Changing a nanobody one trial at a time

The target was the molybdopterin-guanine dinucleotide biosynthesis adapter protein.

Target sequence: MAGKTMIPLLAFAAWSGTGKTTLLKKLIPALCARGIRPGLIKHTHHDMDVDKPGKDSYELRKAGAAQTIVASQQRWALMTETPDEEELDLQFLASRMDTSKLDLILVEGFKHEEIAKIVLFRDGAGHRPEELVIDRHVIAVASDVPLNLDVALLDINDVEGLADFVVEWMQKQNG

Starting nanobody, numbered sequentially along the chain: EVQLVESGGGVVQPGGSLRLSCVASRITVSETGMAWYRQTPGNQRDWLATILSDGTINYADSVKGRFTVSRDNAKNTVYLQMNSLRPEDTALYYCRDIIYQYWGQGTLVTVSS

Computed backbone of the complex, before any changes:
């Protein structure tokens, strides 16, 4: 058993137009204000580039470097080329993070992973409540309207309440 | 059924103090964490302060230094001590548990001459 030494992963799942990124931009500072050091794993669509054409790092990477580190005093990034990978491995990506510096890893964009998740819902974003899938990994739904659910119902517009919920959930994972 | 019951609201002059209580039934305040909110007419509820299950306390900037949260586990109660009250503190005050998201009915605080 992995035990309490594993850093918790928490996914956020939402249909397009629900405002997932906007919420995370507010939630991350709220978690930081509570003394939590969050990490982030975000899945993006095909053809992601993390540097710009014309820079030496971009040009040398395109020339065939399998891994590239770009570093400054403020930050660094490791880029690993994965042209042969058919599917991203969330566990592998999480293992690349320095868990001694993190308390929680937020996950965006890994729809089918079997990790704890909060599902976001906004009435009027193009979907009905009946379309929500509440599986065993869903620990809460954050919604702008009342819903009758077997899991915790959070207010998607109450960022402080979401942050409190996440911190309490994290503490239960460590116990 | 879970109940959260706020009390201690009333009318107080500016600069005065009030102590609010939130008594919980059928949930344990030391196991869930508790928060205080307030609401003025026509507005959403504003978060004020949280006491987490491990005892960690966080405050909104607007009340930091004036409001204090405490907890009495033997009475299954959380408190909000409000000092140096101002007219803008006039509101309906609610407690809420963090994990299960139950709300109390609220207690009214009016700060006026």
């Amino acid at each position: 058993m992995a035990g309490k030494t594993m850093i918790p992963l928490l996914a956020f799942a939402a249909w397009s137009g629900t405002g997932k990124t906007t919420l995370l931009k507010k939630l991350i500072p709220a978690l930081c204000a509570r003394g939590i050091r969050p990490g982030l794993i975000k899945h993006t669509h095909h053809d992601m580039d993390v540097d710009k054409p014309g820079k030496d790092s971009y040009e040398l990477r395109k020339a065939g470097a399998a891994q590239t580190i770009v570093a400054s005093q403020q930050r660094w990034a490791l880029m690993t080329e994965t042209p042969d990978e058919e599917e991203l491995d969330l566990q592998f990506l999480a293992s690349r993070m320095d868990t001694s510096k993190l308390d929680l890893i937020l996950v965006e964009g890994f729809k089918h992973e079997e990790i704890a998740k909060i599902v976001l819902f906004r009435d009027g974003a193009g979907h009905r409540p009946e379309e929500l899938v509440i599986d065993r990994h869903v620990i809460a739904v954050a919604s702008d309207v009342p819903l009758n659910l077997d899991v915790a119902l959070l207010d998607i517009n109450d960022v402080e309440g979401l942050a409190d919920f996440v911190v309490e959930w994290m503490q239960k994972q460590n116990g | 059924e879970v109940q959260l019951v706020e009390s201690g609201g009333g009318v107080v002059q500016p600069g005065g103090s009030l102590r609010l209580s939130c008594v919980a039934s059928r949930i344990t305040v030391s196991e869930t964490g508790m928060a205080w909110y307030r609401q003025t007419p026509g507005n959403q509820r504003d978060w004020l302060a949280t006491i987490l299950s491990d005892g960690t306390i966080n405050y909104a900037d607007s009340v930091k230094g004036r409001f204090t949260v405490s907890r009495d586990n033997a009475k299954n109660t959380v408190y909000l001590q409000m000092n140096s009250l101002r007219p803008e503190d006039t509101a309906l005050y609610y407690c809420r548990d963090i994990i299960y998201q139950y709300w109390g009915q609220g207690t009214l605080v009016t700060v006026s001459s």

All structures and effects of sequence changes described here were computed, not measured.

The first trial made the change S53->L in the binder's CDR2, where the serine had hydrogen-bonded to target E168 and Q171. The change presumably made the binder far inferior to the parent sequence, here the starting nanobody. The variant could not be placed reliably on the target. Leucine has no hydroxyl, so it probably gave up the side-chain hydrogen bonds while crowding a polar site.

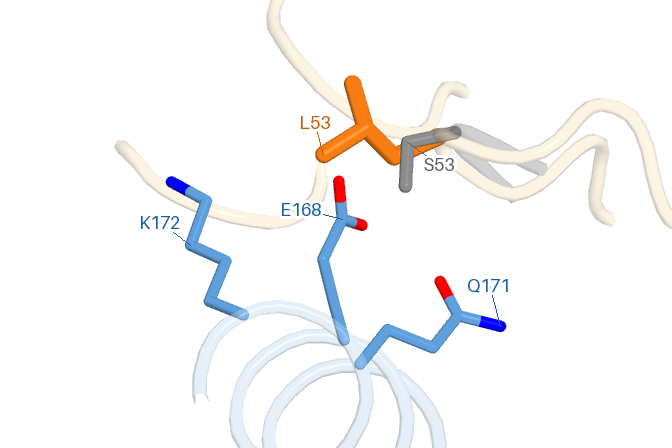
S53->L near target E168, Q171 and K172, with the old side chain gray, the new one orange and target residues blue. Throughout, dashed lines are the polar contacts of just the one model drawn; only those that persist from model to model count as bonds in the text.

The second trial combined G33->P in CDR1, L52->V in CDR2 and Q101->L in CDR3. G33 had grazed target E168, L52 had rested against V167 and E168, and Q101 against L154. Predicted binding strength was far lower than for the parent sequence, and no dependable complex emerged. Proline may have strained the backbone, or valine may have been too short, but the effects could not be separated.

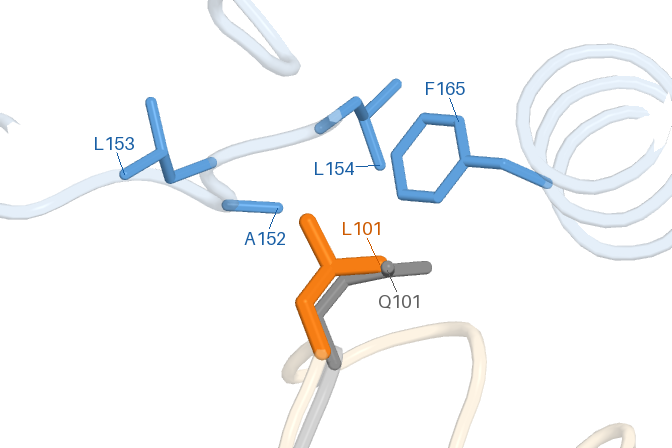
Q101->L laid onto the parent's pose, near target A152, L154 and F165.

The third trial made L52->P, S53->K and I98->K. Besides the two CDR2 residues facing target E168, this replaced a CDR3 isoleucine lying against target D164, F165 and E168. The computed effect on binding was a large decrease, with the binder's position left uncertain. Lysines might seem suited to an acidic helix, but any attraction apparently failed to offset the loss of three well-fitted side chains.

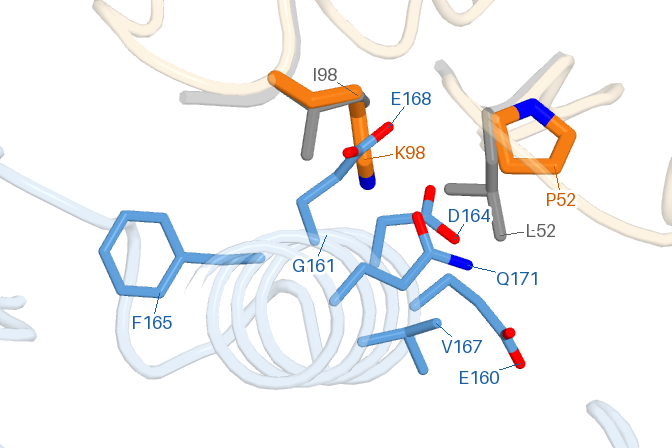
I98->K and L52->P laid onto the parent's pose, near target D164, F165, V167 and E168.

The fourth trial paired L52->F with D54->Y in CDR2. L52 had touched target V167 and E168, and D54 had hydrogen-bonded to Q171. The model suggested that the pair enhanced recognition of the target, and this variant became the parent sequence. F52 kept the leucine's contacts and also reached target R34 and D164, while Y54 lay against V167 and Q171. Both binder residues 53 and 54 lost their hydrogen bonds to Q171. Broader coverage of the helix may have compensated, as may the removal of a negative charge near an acidic surface.

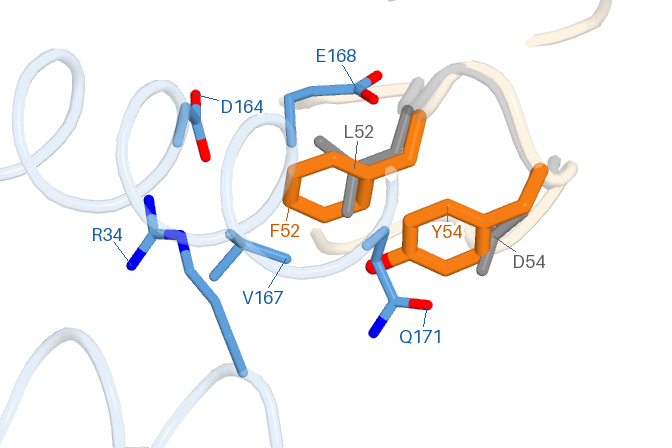
L52->F and D54->Y near target R34, D164, V167, E168 and Q171.

The fifth trial made G33->H, T50->R and R96->T. G33 had lain at the edge of target E168, T50 in CDR2 had hydrogen-bonded to D164, and R96 in CDR3 had formed a salt bridge with D158. Against the parent sequence, the variant ranked far lower for predicted binding and had no well-defined placement. Threonine could not preserve the salt bridge, and the two larger side chains may have crowded the helix.

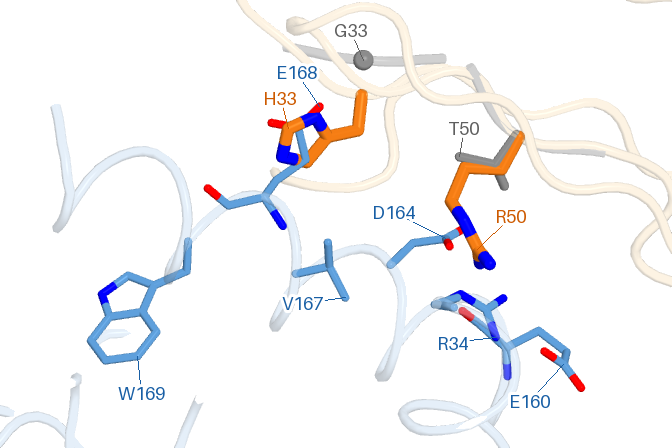
T50->R and G33->H laid onto the parent's pose, near target R34, D164 and E168.

The sixth trial made Y54->N alone, removing the ring that lay against target V167 and Q171. The change was predicted to leave the binder about on par with the parent sequence, which was retained. N54 still touched Q171 but no longer reached V167. The ring's extra contact therefore seemed to contribute little.

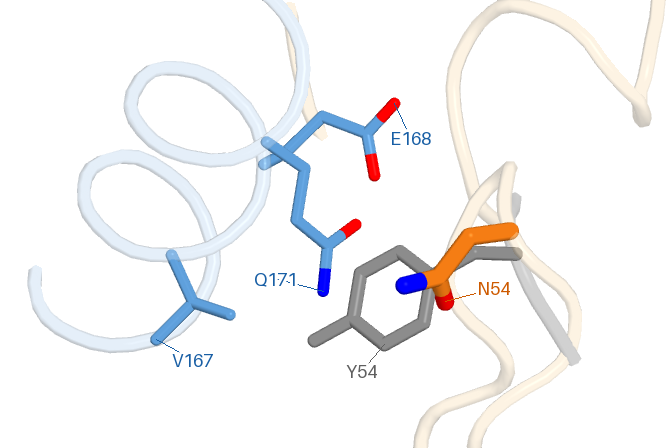
Y54->N near target V167, E168 and Q171.

The seventh trial combined G33->N with Q101->L, replacing residues that had brushed target E168 and leaned on L154, respectively. Binding was expected to be far weaker than for the parent sequence, and the model settled on no clear arrangement. Leucine would seem a natural partner for L154, but it lacks glutamine's polar tip. Alternatively, there may have been no room for a side chain at binder position 33.

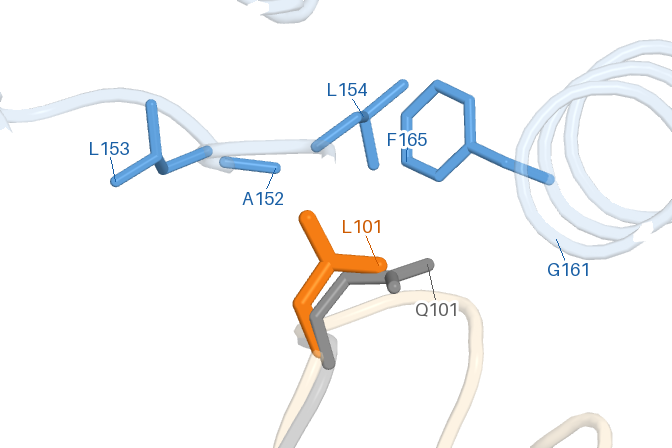
Q101->L laid onto the parent's pose, near target L154, G161 and F165.

The eighth trial made A35->S in CDR1 and Y54->S. A35 had made only slight contact with target D164, while Y54 had covered V167 and Q171. Computed binding was essentially unchanged, so the parent sequence stayed. S35 remained marginal to D164, and S54 hydrogen-bonded to Q171. Elsewhere, binder W47 gained contact with target R34, and binder I99 lost contact with K172. Position 54 again appeared tolerant of a small, neutral side chain.

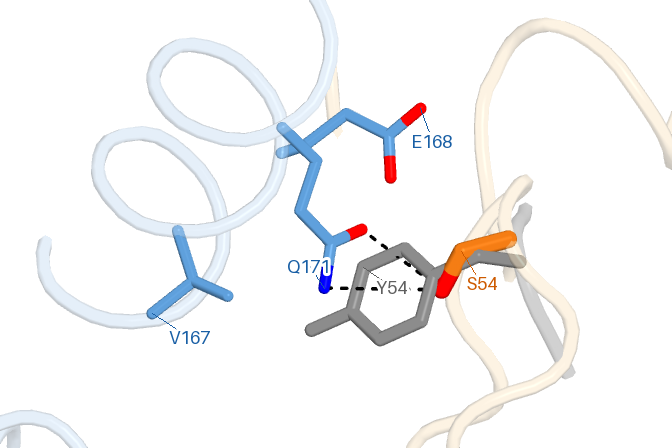
Y54->S near target V167, E168 and Q171.

The ninth trial made G33->R and Q101->R, at the binder positions beside target E168 and L154. The model suggested that these changes greatly hindered recognition, and it offered no trustworthy complex. Arginine can pair with glutamate, but only if it has space to do so. Its bulk at position 33, or its charge beside the nonpolar L154, may have been responsible.

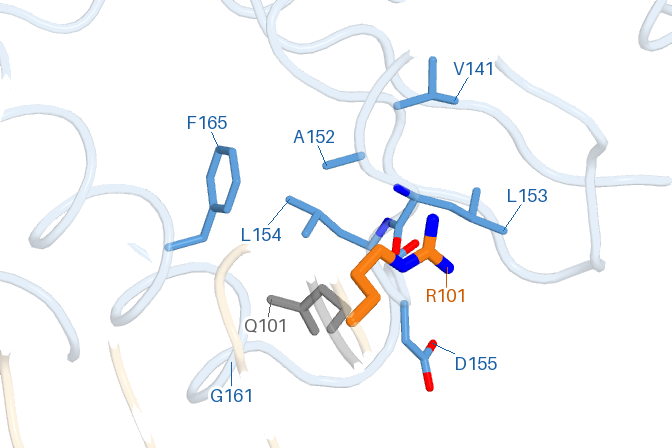
Q101->R laid onto the parent's pose, near target L154, D155 and F165.

The tenth trial made G33->A and A35->R, enlarging two CDR1 residues that had only skimmed target E168 and D164. The variant ranked far below the parent sequence in predicted binding, and its orientation was unresolved. Sparse contact need not mean spare room, since small residues may let a helix approach closely. The arginine was the larger intrusion, although the alanine could not be cleared of blame.

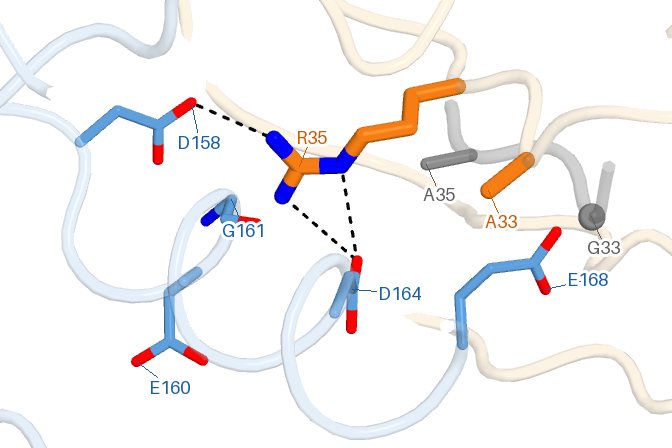
A35->R and G33->A near target G161, D164 and E168.

The eleventh trial made I99->D in CDR3, where the isoleucine had lain against target K172. This presumably made the binder far inferior to the parent sequence. The binder shifted on the target, and D99 formed a salt bridge with K172 but also came close to the negatively charged E168. Repulsion and the loss of nonpolar contact probably outweighed the new ion pair.

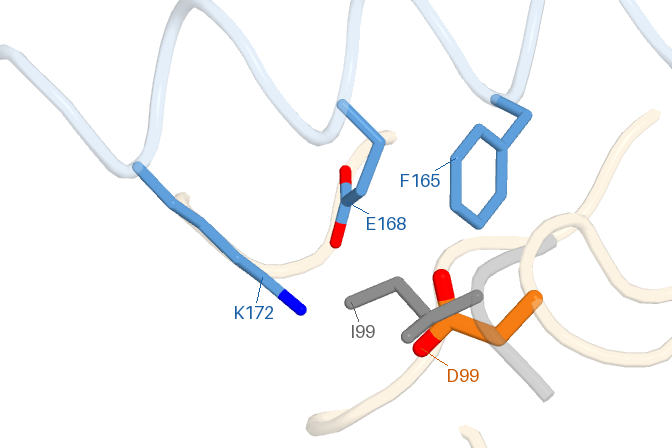
I99->D near target F165, E168 and K172.

The twelfth trial made T50->N, replacing a threonine that had touched and hydrogen-bonded to target D164. Predicted binding strength was higher than for the parent sequence, and the change was carried forward. N50 kept both interactions, while the binder's framework residue W47 gained contact and a hydrogen bond with D164. Asparagine, which lacks threonine's branch near the backbone, may have allowed a better fit around this carboxylate.

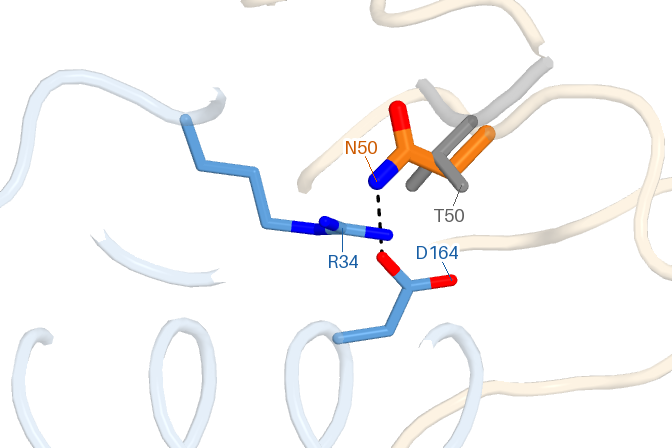
T50->N near target R34 and D164.

The thirteenth trial combined G33->R, F52->N and Y54->F. In the parent sequence, the G33 backbone now hydrogen-bonded to target E168, F52 spanned R34, D164, V167 and E168, and Y54 touched V167 and Q171. The computed result was a large drop in binding, with no credible placement. Given the earlier tolerance at position 54, crowding at 33 or the loss of nonpolar surface at 52 seemed the likelier cause.

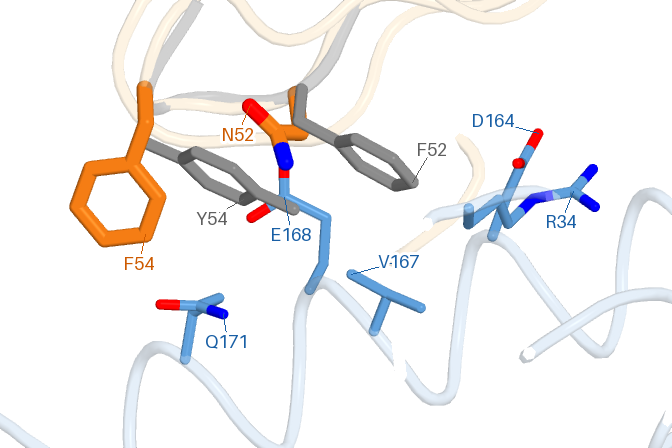
F52->N and Y54->F laid onto the parent's pose, near target R34, V167, E168 and Q171.

The fourteenth trial made F52->Y, S53->N and I98->M. F52 had stretched from target R34 to E168, S53 had hydrogen-bonded to E168 through both backbone and side chain, and I98 had rested on D164 and E168. The model suggested that recognition was severely impaired, and it could not position the variant with confidence. Each change was chemically modest, so the outcome hinted at strict shape requirements in at least one of these places.

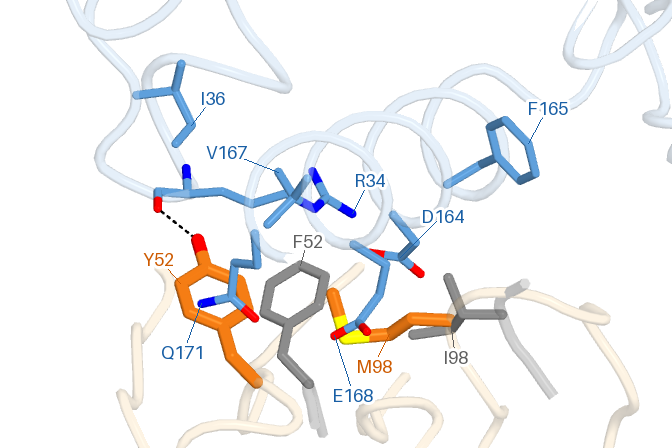
F52->Y and I98->M near target R34, D164, V167 and E168.

The fifteenth trial made F52->L, N58->L and Y59->L in CDR2. F52 had covered target R34, D164, V167 and E168, N58 had grazed A33 and R34, and Y59 had made no consistent contact. The variant ranked above the parent sequence for predicted binding and replaced it.

The binder shifted, leaving L52 against target V167, E168 and Q171, L58 against V167, and L59 just brushing A33. Binder framework residue Y37 left target D158 and hydrogen-bonded instead to D164 and the E160 backbone, while binder E31 lost its backbone hydrogen bond to K172. Enclosing V167 between two leucines may have helped, but no single change could be credited.

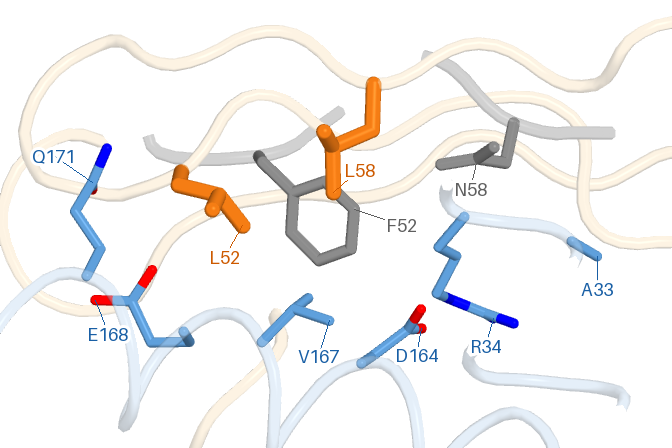
F52->L and N58->L near target A33, R34, V167, E168 and Q171.

The sixteenth trial paired G33->K with I98->S. G33 had lightly touched target E168, and I98 had lain against D164 and E168. The pair was predicted to leave the binder far inferior to the parent sequence, and no reliable binding geometry was found. Serine probably left a gap against the helix, and lysine may have been too large for the glycine's place.

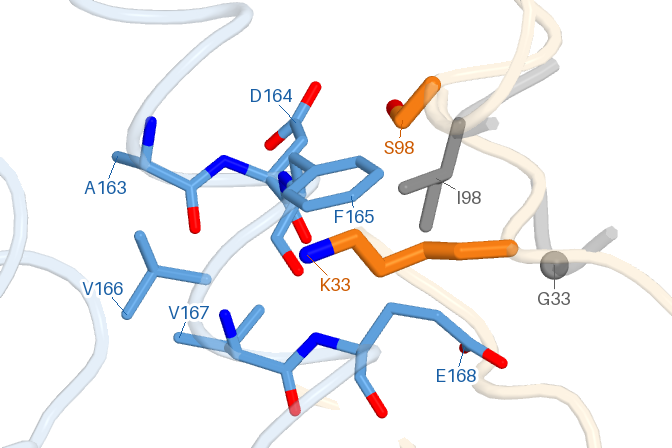
I98->S and G33->K laid onto the parent's pose, near target D164, F165 and E168.

The best design was the variant from the fifteenth trial. It carried T50->N, D54->Y, N58->L and Y59->L, with position 52 returned to leucine. It ranked far above the starting nanobody in predicted binding, and its interface was modelled with confidence.

Final sequence: EVQLVESGGGVVQPGGSLRLSCVASRITVSETGMAWYRQTPGNQRDWLANILSYGTILLADSVKGRFTVSRDNAKNTVYLQMNSLRPEDTALYYCRDIIYQYWGQGTLVTVSS

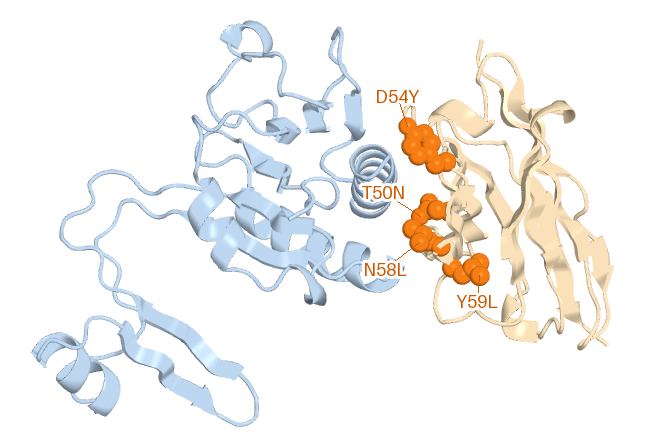
The final complex, with the target pale blue, the binder pale orange and side chains that differ from the start as orange spheres.

Overall, the predictions favored a binder fitted closely to the target helix running from E160 to K172. Its acidic residues were best met by neutral hydrogen-bond donors, with binder Y37 and N50 at D164 and S53 at E168, while binder R96 supplied a salt bridge to D158 in the adjoining loop. Nonpolar side chains completed the fit, with leucines at 52 and 58 around target V167, I98 against D164 and E168, and I99 against F165. At the margins, binder W47 met target R34, and Q101 touched L154 and hydrogen-bonded to the G161 backbone. Position 54, beside target Q171, accepted neutral residues of quite different sizes.

The clearest things to avoid were leucine in place of S53 and a negative charge at 99, each unfavorable on its own. The predictions also favored keeping G33, R96, I98 and Q101, although these were only ever changed in combination. No variant that added lysine or arginine was predicted to bind better, which suggested that this acidic surface rewards close fit and well-placed hydrogen bonds more than added positive charge.